# Recognition of a DUF86 protein by a nanobody

The target was a DUF86 domain-containing protein from Brevundimonas sp.

Target sequence: MRYPPSERARDALLAMRENIGRAQGLVRTATALTLAEDWARLYAVVRCLEIISEASRRLSYEMLARHPDIDWRRLKDAGNVYRHVYDALDASLILNTVIEALPPLSRAVDAEISPPETS

Starting nanobody, numbered sequentially rather than by an antibody scheme: QVQLQESGGGLVQAGGSLKLSCTASGLTSSIYALGWFRQIARKKREFVASISLSSGSTNYLDSVKGRFIISRDDAKNTLYLQMNSLKPEDTAVYYCAAISSLNFSTRSGSADYWGQGTQVTVSS

Structure prediction before any mutation:
């Protein structure tokens, strides 16, 4: 019934997993204050989020529908904002996004990379 | 820094009307919606109404549709909630809120920035 993702979708899922891990690593010891003071780290986190957003556009409607707890539309829309906004980056909000939004997204991504077998 | 300040709360008799105001400062291009939430005593905050900053589209909690009207004065960065036909069950602390495109969390019934709240009390 469920098949492995297409090559395009798999490449996107792997890019998402990699950049989720990078973003989580970049903030592991951060507070909102330390992240705000370290513009290079803040920009790196935002770039990870941008890549995650862009890669999510390559996922099939059927895959997205399996994970209705993820607001895929907001994820896709956020990438536009990340690409165009300089003076609106709120480090505490970026930190909260990584801490709160990425774990459930990571679980969805991992599930789709290695879907349950139908043995 | 996004700052939100509510005013206009108070005591009103059932069936009456009240208009809440929220002045907003420090809004950034990442804020795509403003709204009102309320906290009835000993309950979780609940969504009441929102307005999109780009389209002006509005959404309402079902129980307030037709009675409450959200509006915005773009020139003054002021959000309003006109509350008509008030009922005792509308008694709550009302919060102004802002929702950012930067946060794609799936947290239901939440916002990214909050005011301090204003008390609305509807007497029977």
């Amino acid at each position: 019934m469920r098949y492995p993702p297409s090559e395009r979708a798999r490449d996107a899922l792997l890019a998402m997993r990699e950049n989720i891990g990078r973003a989580q690593g970049l903030v592991r010891t951060a507070t909102a204050l330390t992240l705000a003071e370290d513009w290079a780290r803040l920009y790196a986190v935002v770039r990870c989020l941008e890549i995650i957003s862009e890669a999510s556009r390559r996922l099939s409607y059927e895959m997205l529908a399996r994970h209705p707890d993820i607001d895929w539309r907001r994820l896709k829309d956020a990438g536009n904002v990340y690409r165009h906004v300089y003076d609106a980056l709120d480090a505490s909000l970026i930190l909260n996004t990584v801490i709160e939004a990425l774990p459930p997204l990571s679980r969805a991504v991992d599930a789709e990379i290695s879907p349950p077998e139908t043995s | 820094q996004v700052q939100l300040q509510e005013s206009g709360g108070g005591l009103v008799q059932a069936g009456g009307s009240l208009k809440l105001s929220c002045t907003a400062s420090g809004l950034t291009s990442s804020i795509y919606a403003l709204g009102w939430f309320r906290q009835i005593a000993r309950k979780k905050r609940e969504f009441v109404a929102s307005i999109s900053l780009s389209s002006g589209s509005t959404n309402y909690l079902d129980s307030v549709k037709g009675r409450f009207i959200i509006s915005r004065d773009d020139a003054k960065n002021t959000l309003y909630l006109q509350m008509n036909s008030l009922k005792p069950e509308d008694t709550a602390v009302y919060y102004c809120a802002a929702i950012s495109s930067l946060n794609f969390s799936t947290r239901s019934g939440s916002a990214d920035y909050w005011g301090q709240g204003t008390q609305v009390t509807v007497s029977s």

All structures were modelled, and every outcome came from comparing computed assessments of the interfaces, with nothing measured.

## CDR3 against the target's helices

Round 1 introduced F104->N into the binder's CDR3, and the variant scored below the starting design. The phenyl ring had rested among target residues L49, R74, L75, A78, T97, A101 and L102, whereas the asparagine variant could not be placed reliably. A short, polar amide was probably a poor substitute in such largely nonpolar surroundings.

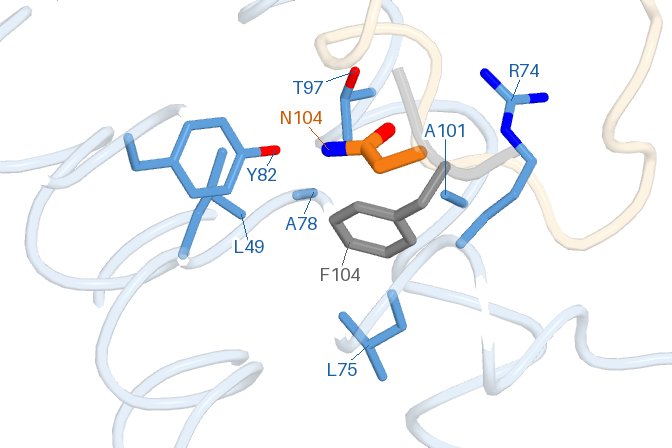
F104->N laid onto the earlier pose near target L49, R74, L75 and A78, with the old side chain gray, the new one orange and target residues blue. The close-ups each come from a single predicted structure, whose polar contacts are dashed; a bond that most other predictions lack is treated as absent in the text.

In round 2, S101->G greatly increased predicted affinity and became the baseline. Serine had leaned on target V81, while glycine only grazed A78 and V81. Elsewhere, binder S29 gained hydrogen bonds to target D87 and binder F104 reached target Y82, although binder Y32 lost its hydrogen bond to target R74. Since the new contacts lay mostly at other positions, the benefit may have come from the way the loops settled.

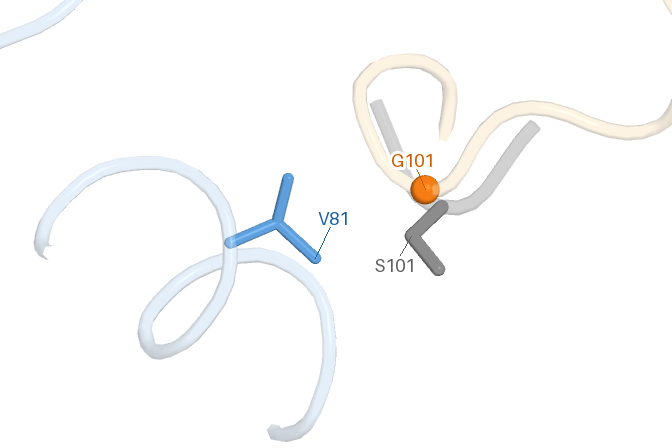
S101->G beside target V81.

## CDR1 and the flanks of CDR3

Round 3 combined Y32->G with Y113->W and was far inferior by the score. Binder Y32, in CDR1, had only brushed target R74, but Y113 had hydrogen-bonded to target D90 and lain against L93. The variant had no dependable pose. Tryptophan lacks the tyrosine hydroxyl and glycine can loosen a loop, so either change could have contributed.

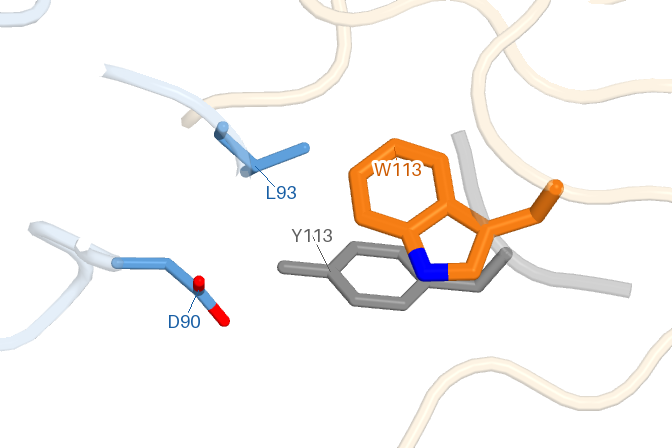
Y113->W with target D90 and L93.

Y32->D, S105->A and T106->I together outperformed the baseline in silico in round 4, and all three were carried forward. Aspartate turned a faint contact with target R74 into a salt bridge. Alanine settled against target A101, which serine had only skimmed, and isoleucine lay along R74, whereas threonine had met target I70 and D71. Arginine can suit both kinds of partner, having a charged tip on a hydrocarbon stem.

The pose also shifted. Binder F104 gained a hydrogen bond between its backbone and that of target D71, while binder S100 and L102 met target L93 and A78, respectively. The bonds from binder S29 to target D87 and from binder L102 to target Y82 disappeared. No single change could be credited with the net gain.

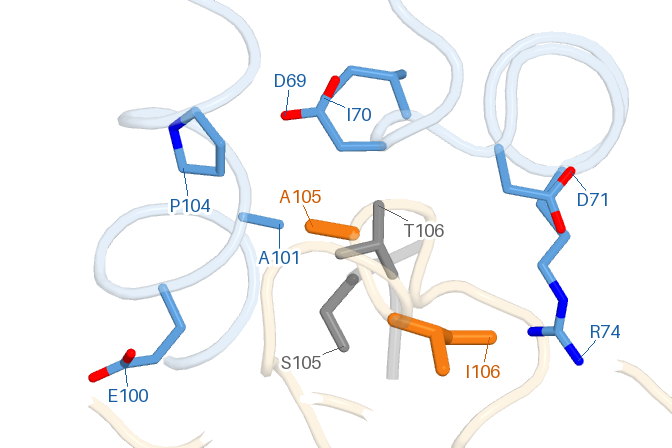
S105->A and T106->I among target I70, D71, R74 and A101.

## The hollow around target L75 and A101

Round 5 paired F104->M with S108->Y, which was predicted to be severely damaging. In the baseline, F104 had nestled among target D71, R74, L75, T97, A101 and L105. Binder S108 had hydrogen-bonded to target D69 and touched P104. The model found no convincing arrangement for the variant, which had both exchanged a rigid ring for a flexible chain and put a bulky group in place of a small hydrogen-bonding one.

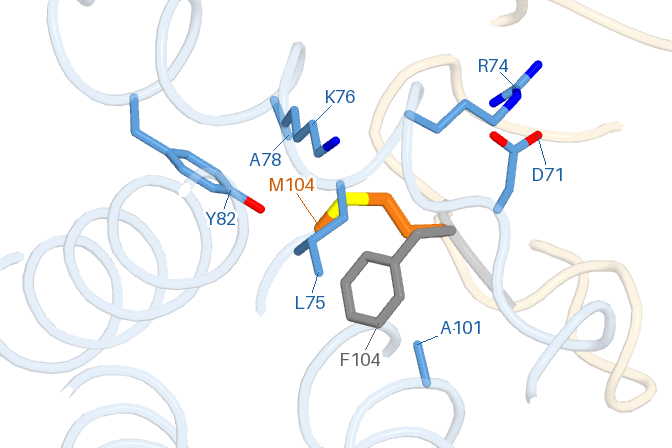
F104->M laid onto the earlier pose near target D71, R74, L75 and A78.

With F104->I and A105->S in round 6, predicted affinity decreased sharply. Isoleucine still reached target R74, L75, A101 and L105, but lost T97 and the contacts with D71, including the backbone bond. Serine met target A101 as alanine had. Binder L102 traded target A78 for L93, I94 and T97, and binder S108 let go of target P104 and the D69 backbone. Incomplete filling of the hollow by the branched side chain was a plausible cause, though the serine's share was unknown.

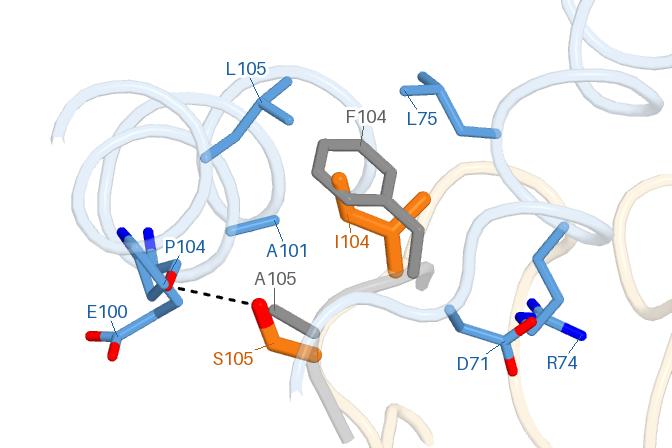
F104->I and A105->S with target R74, L75, A101 and L105.

The single change of round 7, A105->P, scored far below the baseline. Alanine had fitted against target A101, and with proline the pose became uncertain. Proline removes a backbone NH and restricts backbone angles, which may have distorted the loop immediately beside F104.

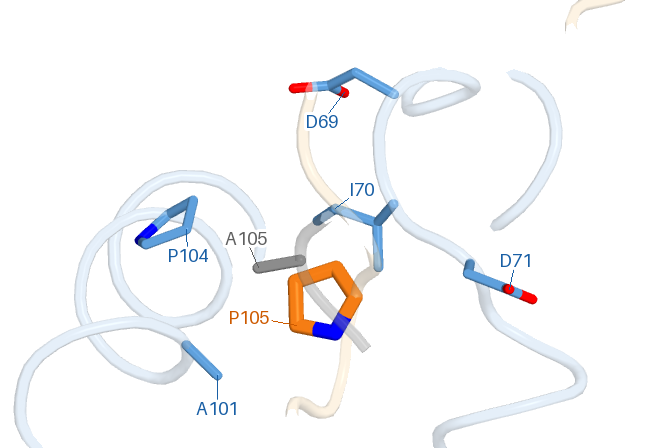
A105->P near target D69, I70, D71 and A101.

Round 8 made F104->M alone, and it underperformed heavily in silico. The binder shifted, and methionine retained only target L75 from the ring's broad set of partners, losing the backbone bond to D71 as well. Methionine was thus enough to cause a loss like that in round 5, which suggested that hydrophobicity without the ring's shape was insufficient.

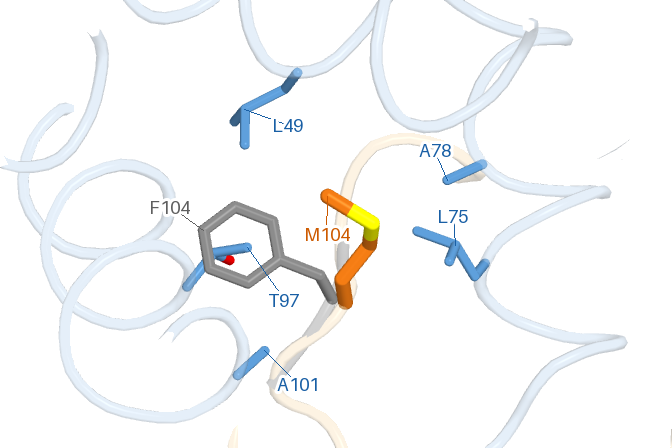
F104->M with target L49, L75, A78, T97 and A101, the old binder laid onto the new pose.

F104->G, in round 9, was predicted to be highly damaging. It removed the whole side chain that had stretched between target R74, L75, A101 and L105, and no trustworthy pose emerged. Glycine could in principle still bond to the D71 backbone, so the ring was probably needed to hold the loop there.

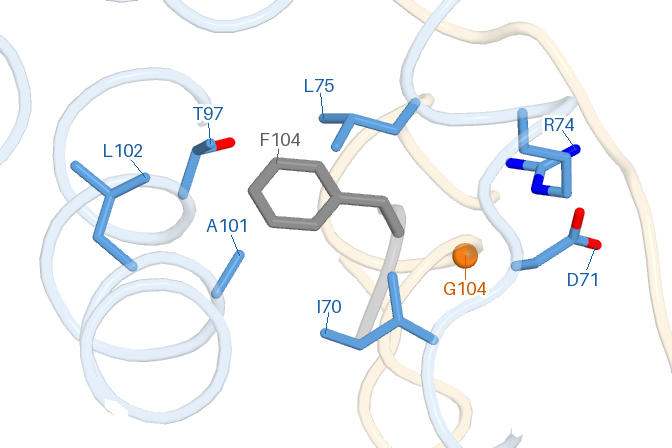
F104->G with target D71, R74, L75, T97 and A101.

Round 10 brought together I99->V, F104->L and Y113->H, and the result was markedly inferior by the score. Valine, like isoleucine, made only glancing contact with target R74, and histidine lost the tyrosine's hold on target L93. In a shifted pose, leucine met target R74, L75, A78 and T97 and bonded to T97 through its backbone, but gave up D71, A101 and L105. Binder L102 gained contacts with target Y82, L93 and T97 while leaving A78, and binder S100 and I106 lost their packing against target L93 and R74, respectively. The pattern fitted a preference for phenylalanine, although the leucine's effect was not isolated.

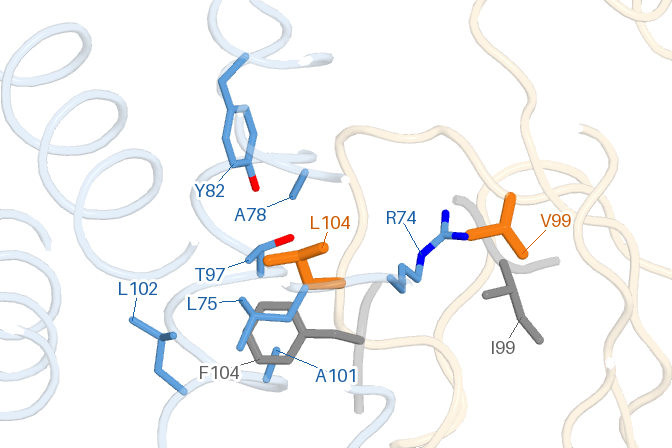
F104->L and I99->V with target R74, L75, A78 and T97.

## Around target R74, V81 and the D69 loop

In round 11, S30->F, G101->R and S110->D caused a steep decrease in predicted affinity. Binder S30 had been marginally in contact with target L93, the G101 backbone had bonded to target R74, and S110 had rested on target E100. The variant could not be positioned with confidence. Repulsion was a possible explanation, since the changes put an arginine near R74 and an aspartate near E100, but the added bulk at position 30 could not be excluded.

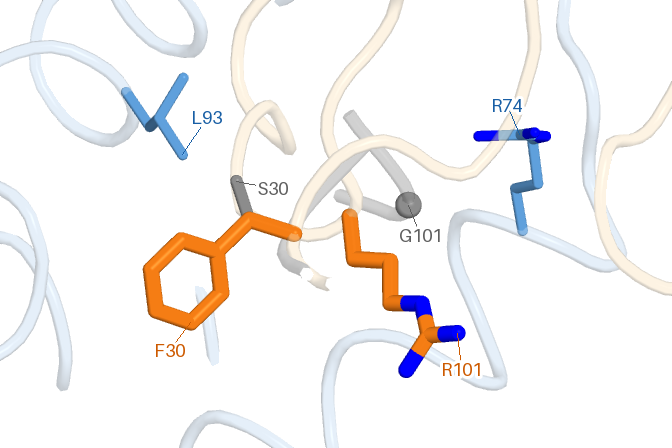
S30->F and G101->R laid onto the earlier pose near target R74 and L93.

I106->Q with S108->T, in round 12, was predicted to be tolerated, scoring about level with the baseline, which was retained. Glutamine made only slight contact with target R74, where isoleucine had packed. Threonine kept none of the serine's contacts with target D69 and P104 in any steady way. The contacts did not explain why these losses cost so little, but they were evidently dispensable in this variant.

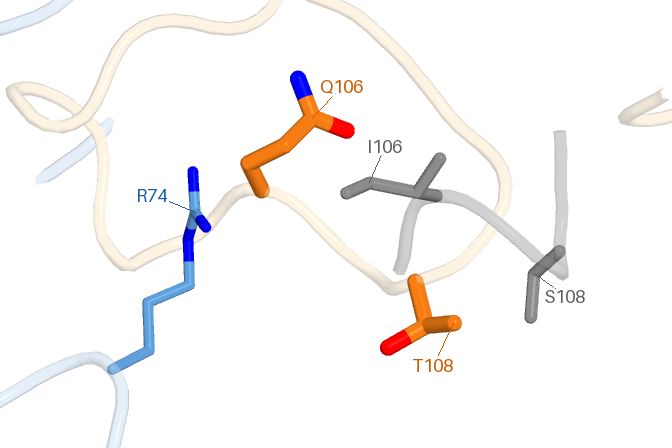
S108->T and I106->Q with target R74, the old binder laid onto the new pose.

Round 13, with L102->V and F104->K, scored well below the baseline, by a large margin. Binder L102 had covered target A78, V81 and Y82 while F104 filled the neighbouring hollow, and the variant yielded no credible pose. Valine has less reach than leucine, and lysine would bring a positive charge into a mostly nonpolar site beside target R74. Given the earlier results at position 104, lysine alone might have accounted for the loss.

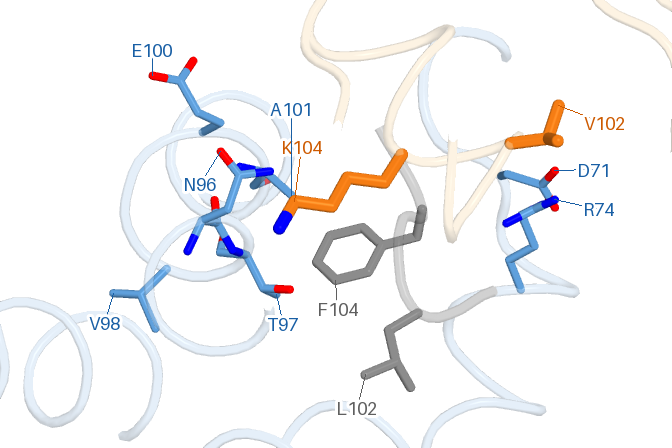
F104->K and L102->V laid onto the earlier pose near target D71, R74, T97 and A101.

The changes of round 14, S100->V, L102->E and R107->T, were together predicted to be very damaging. Binder S100 had bonded through its backbone to target R74 and touched L93, and binder R107 had lain against target D69. No reliable pose remained. Glutamate seemed ill suited to the nonpolar patch that leucine had covered at target A78, V81 and Y82, but the other changes may also have mattered.

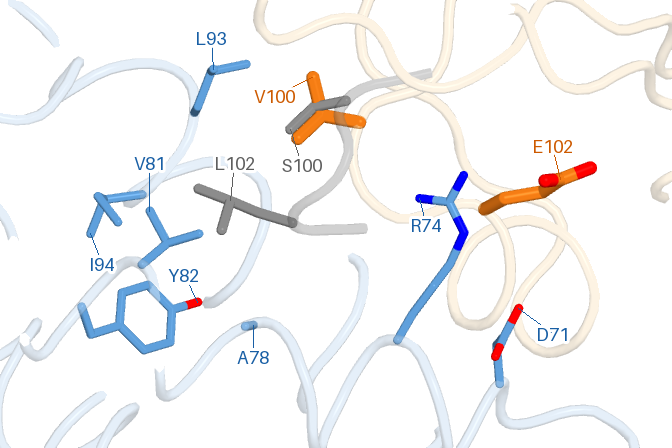
L102->E and S100->V laid onto the earlier pose near target R74, A78, V81, Y82 and L93.

In round 15, binder R107->I on its own greatly underperformed in silico. The arginine's contact had been with target D69, without a salt bridge, and the isoleucine variant had no well-defined placement. That modest contact hardly explained so large an effect. A long, positive side chain may have suited the acidic loop bearing D69 and D71, or helped to shape CDR3.

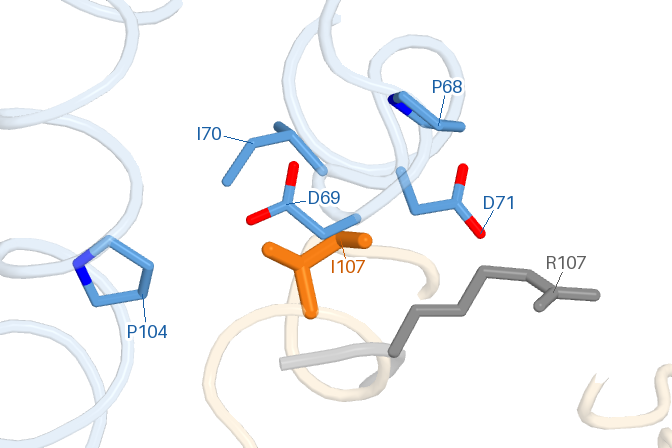
R107->I laid onto the earlier pose near target P68, D69, I70, D71 and P104.

Round 16 combined G101->I with S110->Y, proved superior by the score and became the baseline. Isoleucine gave up the glycine's backbone bond to target R74 and rested on V81, a good match of aliphatic side chains. Tyrosine spread across target N96, E100 and A101, where serine had met only E100. Binder L102 lost target A78, and binder A111 and D112 lost hydrogen bonds to target N96. The broader packing probably outweighed those losses, though the two contributions were not separated. Position 101 clearly did not have to be small.

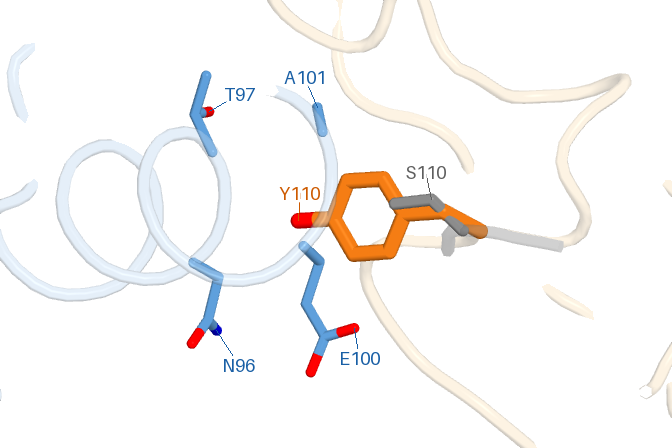
S110->Y against target N96, T97, E100 and A101.

## The assembled interface

The round 16 design was the best overall. It carried Y32->D, S101->I, S105->A, T106->I and S110->Y, had a confidently modelled interface and scored far above the start.

Final sequence: QVQLQESGGGLVQAGGSLKLSCTASGLTSSIDALGWFRQIARKKREFVASISLSSGSTNYLDSVKGRFIISRDDAKNTLYLQMNSLKPEDTAVYYCAAISILNFAIRSGYADYWGQGTQVTVSS

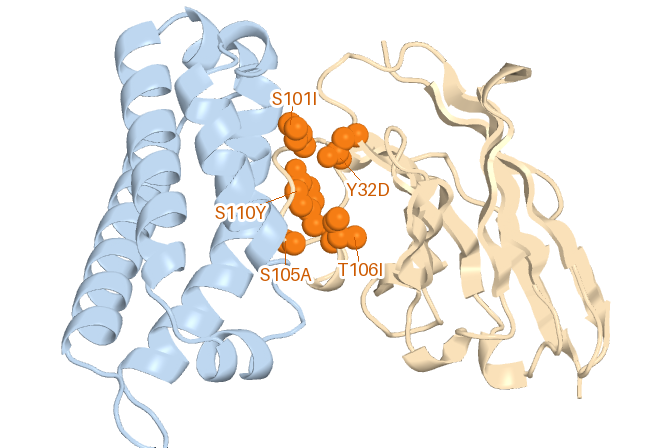
The whole final complex, with the target pale blue, the binder pale orange and side chains that differ from the start as orange spheres.

The predictions favored a CDR3 anchored by binder F104, with its ring among target R74, L75, T97, A101 and L105 and its backbone bonded to D71. Every variant that replaced it fared worse, including the aliphatic ones. Binder R107 beside target D69 was also worth keeping, as was, on less direct evidence, binder L102 on target V81 and Y82.

Around this core, the favored design surrounded target R74 with an aspartate at binder position 32, backbone bonds from S100 and N103, and an isoleucine at 106. It placed alanine at 105 against target A101, tyrosine at 110 across target N96, E100 and A101, and isoleucine at 101 on target V81, where glycine had also served. These preferences came mostly from combined changes, and positions 106 and 108 allowed some latitude. The predictions argued against replacing F104, against proline at 105 and isoleucine at 107, and more tentatively against charge on the nonpolar patches or like charges facing target R74 and E100.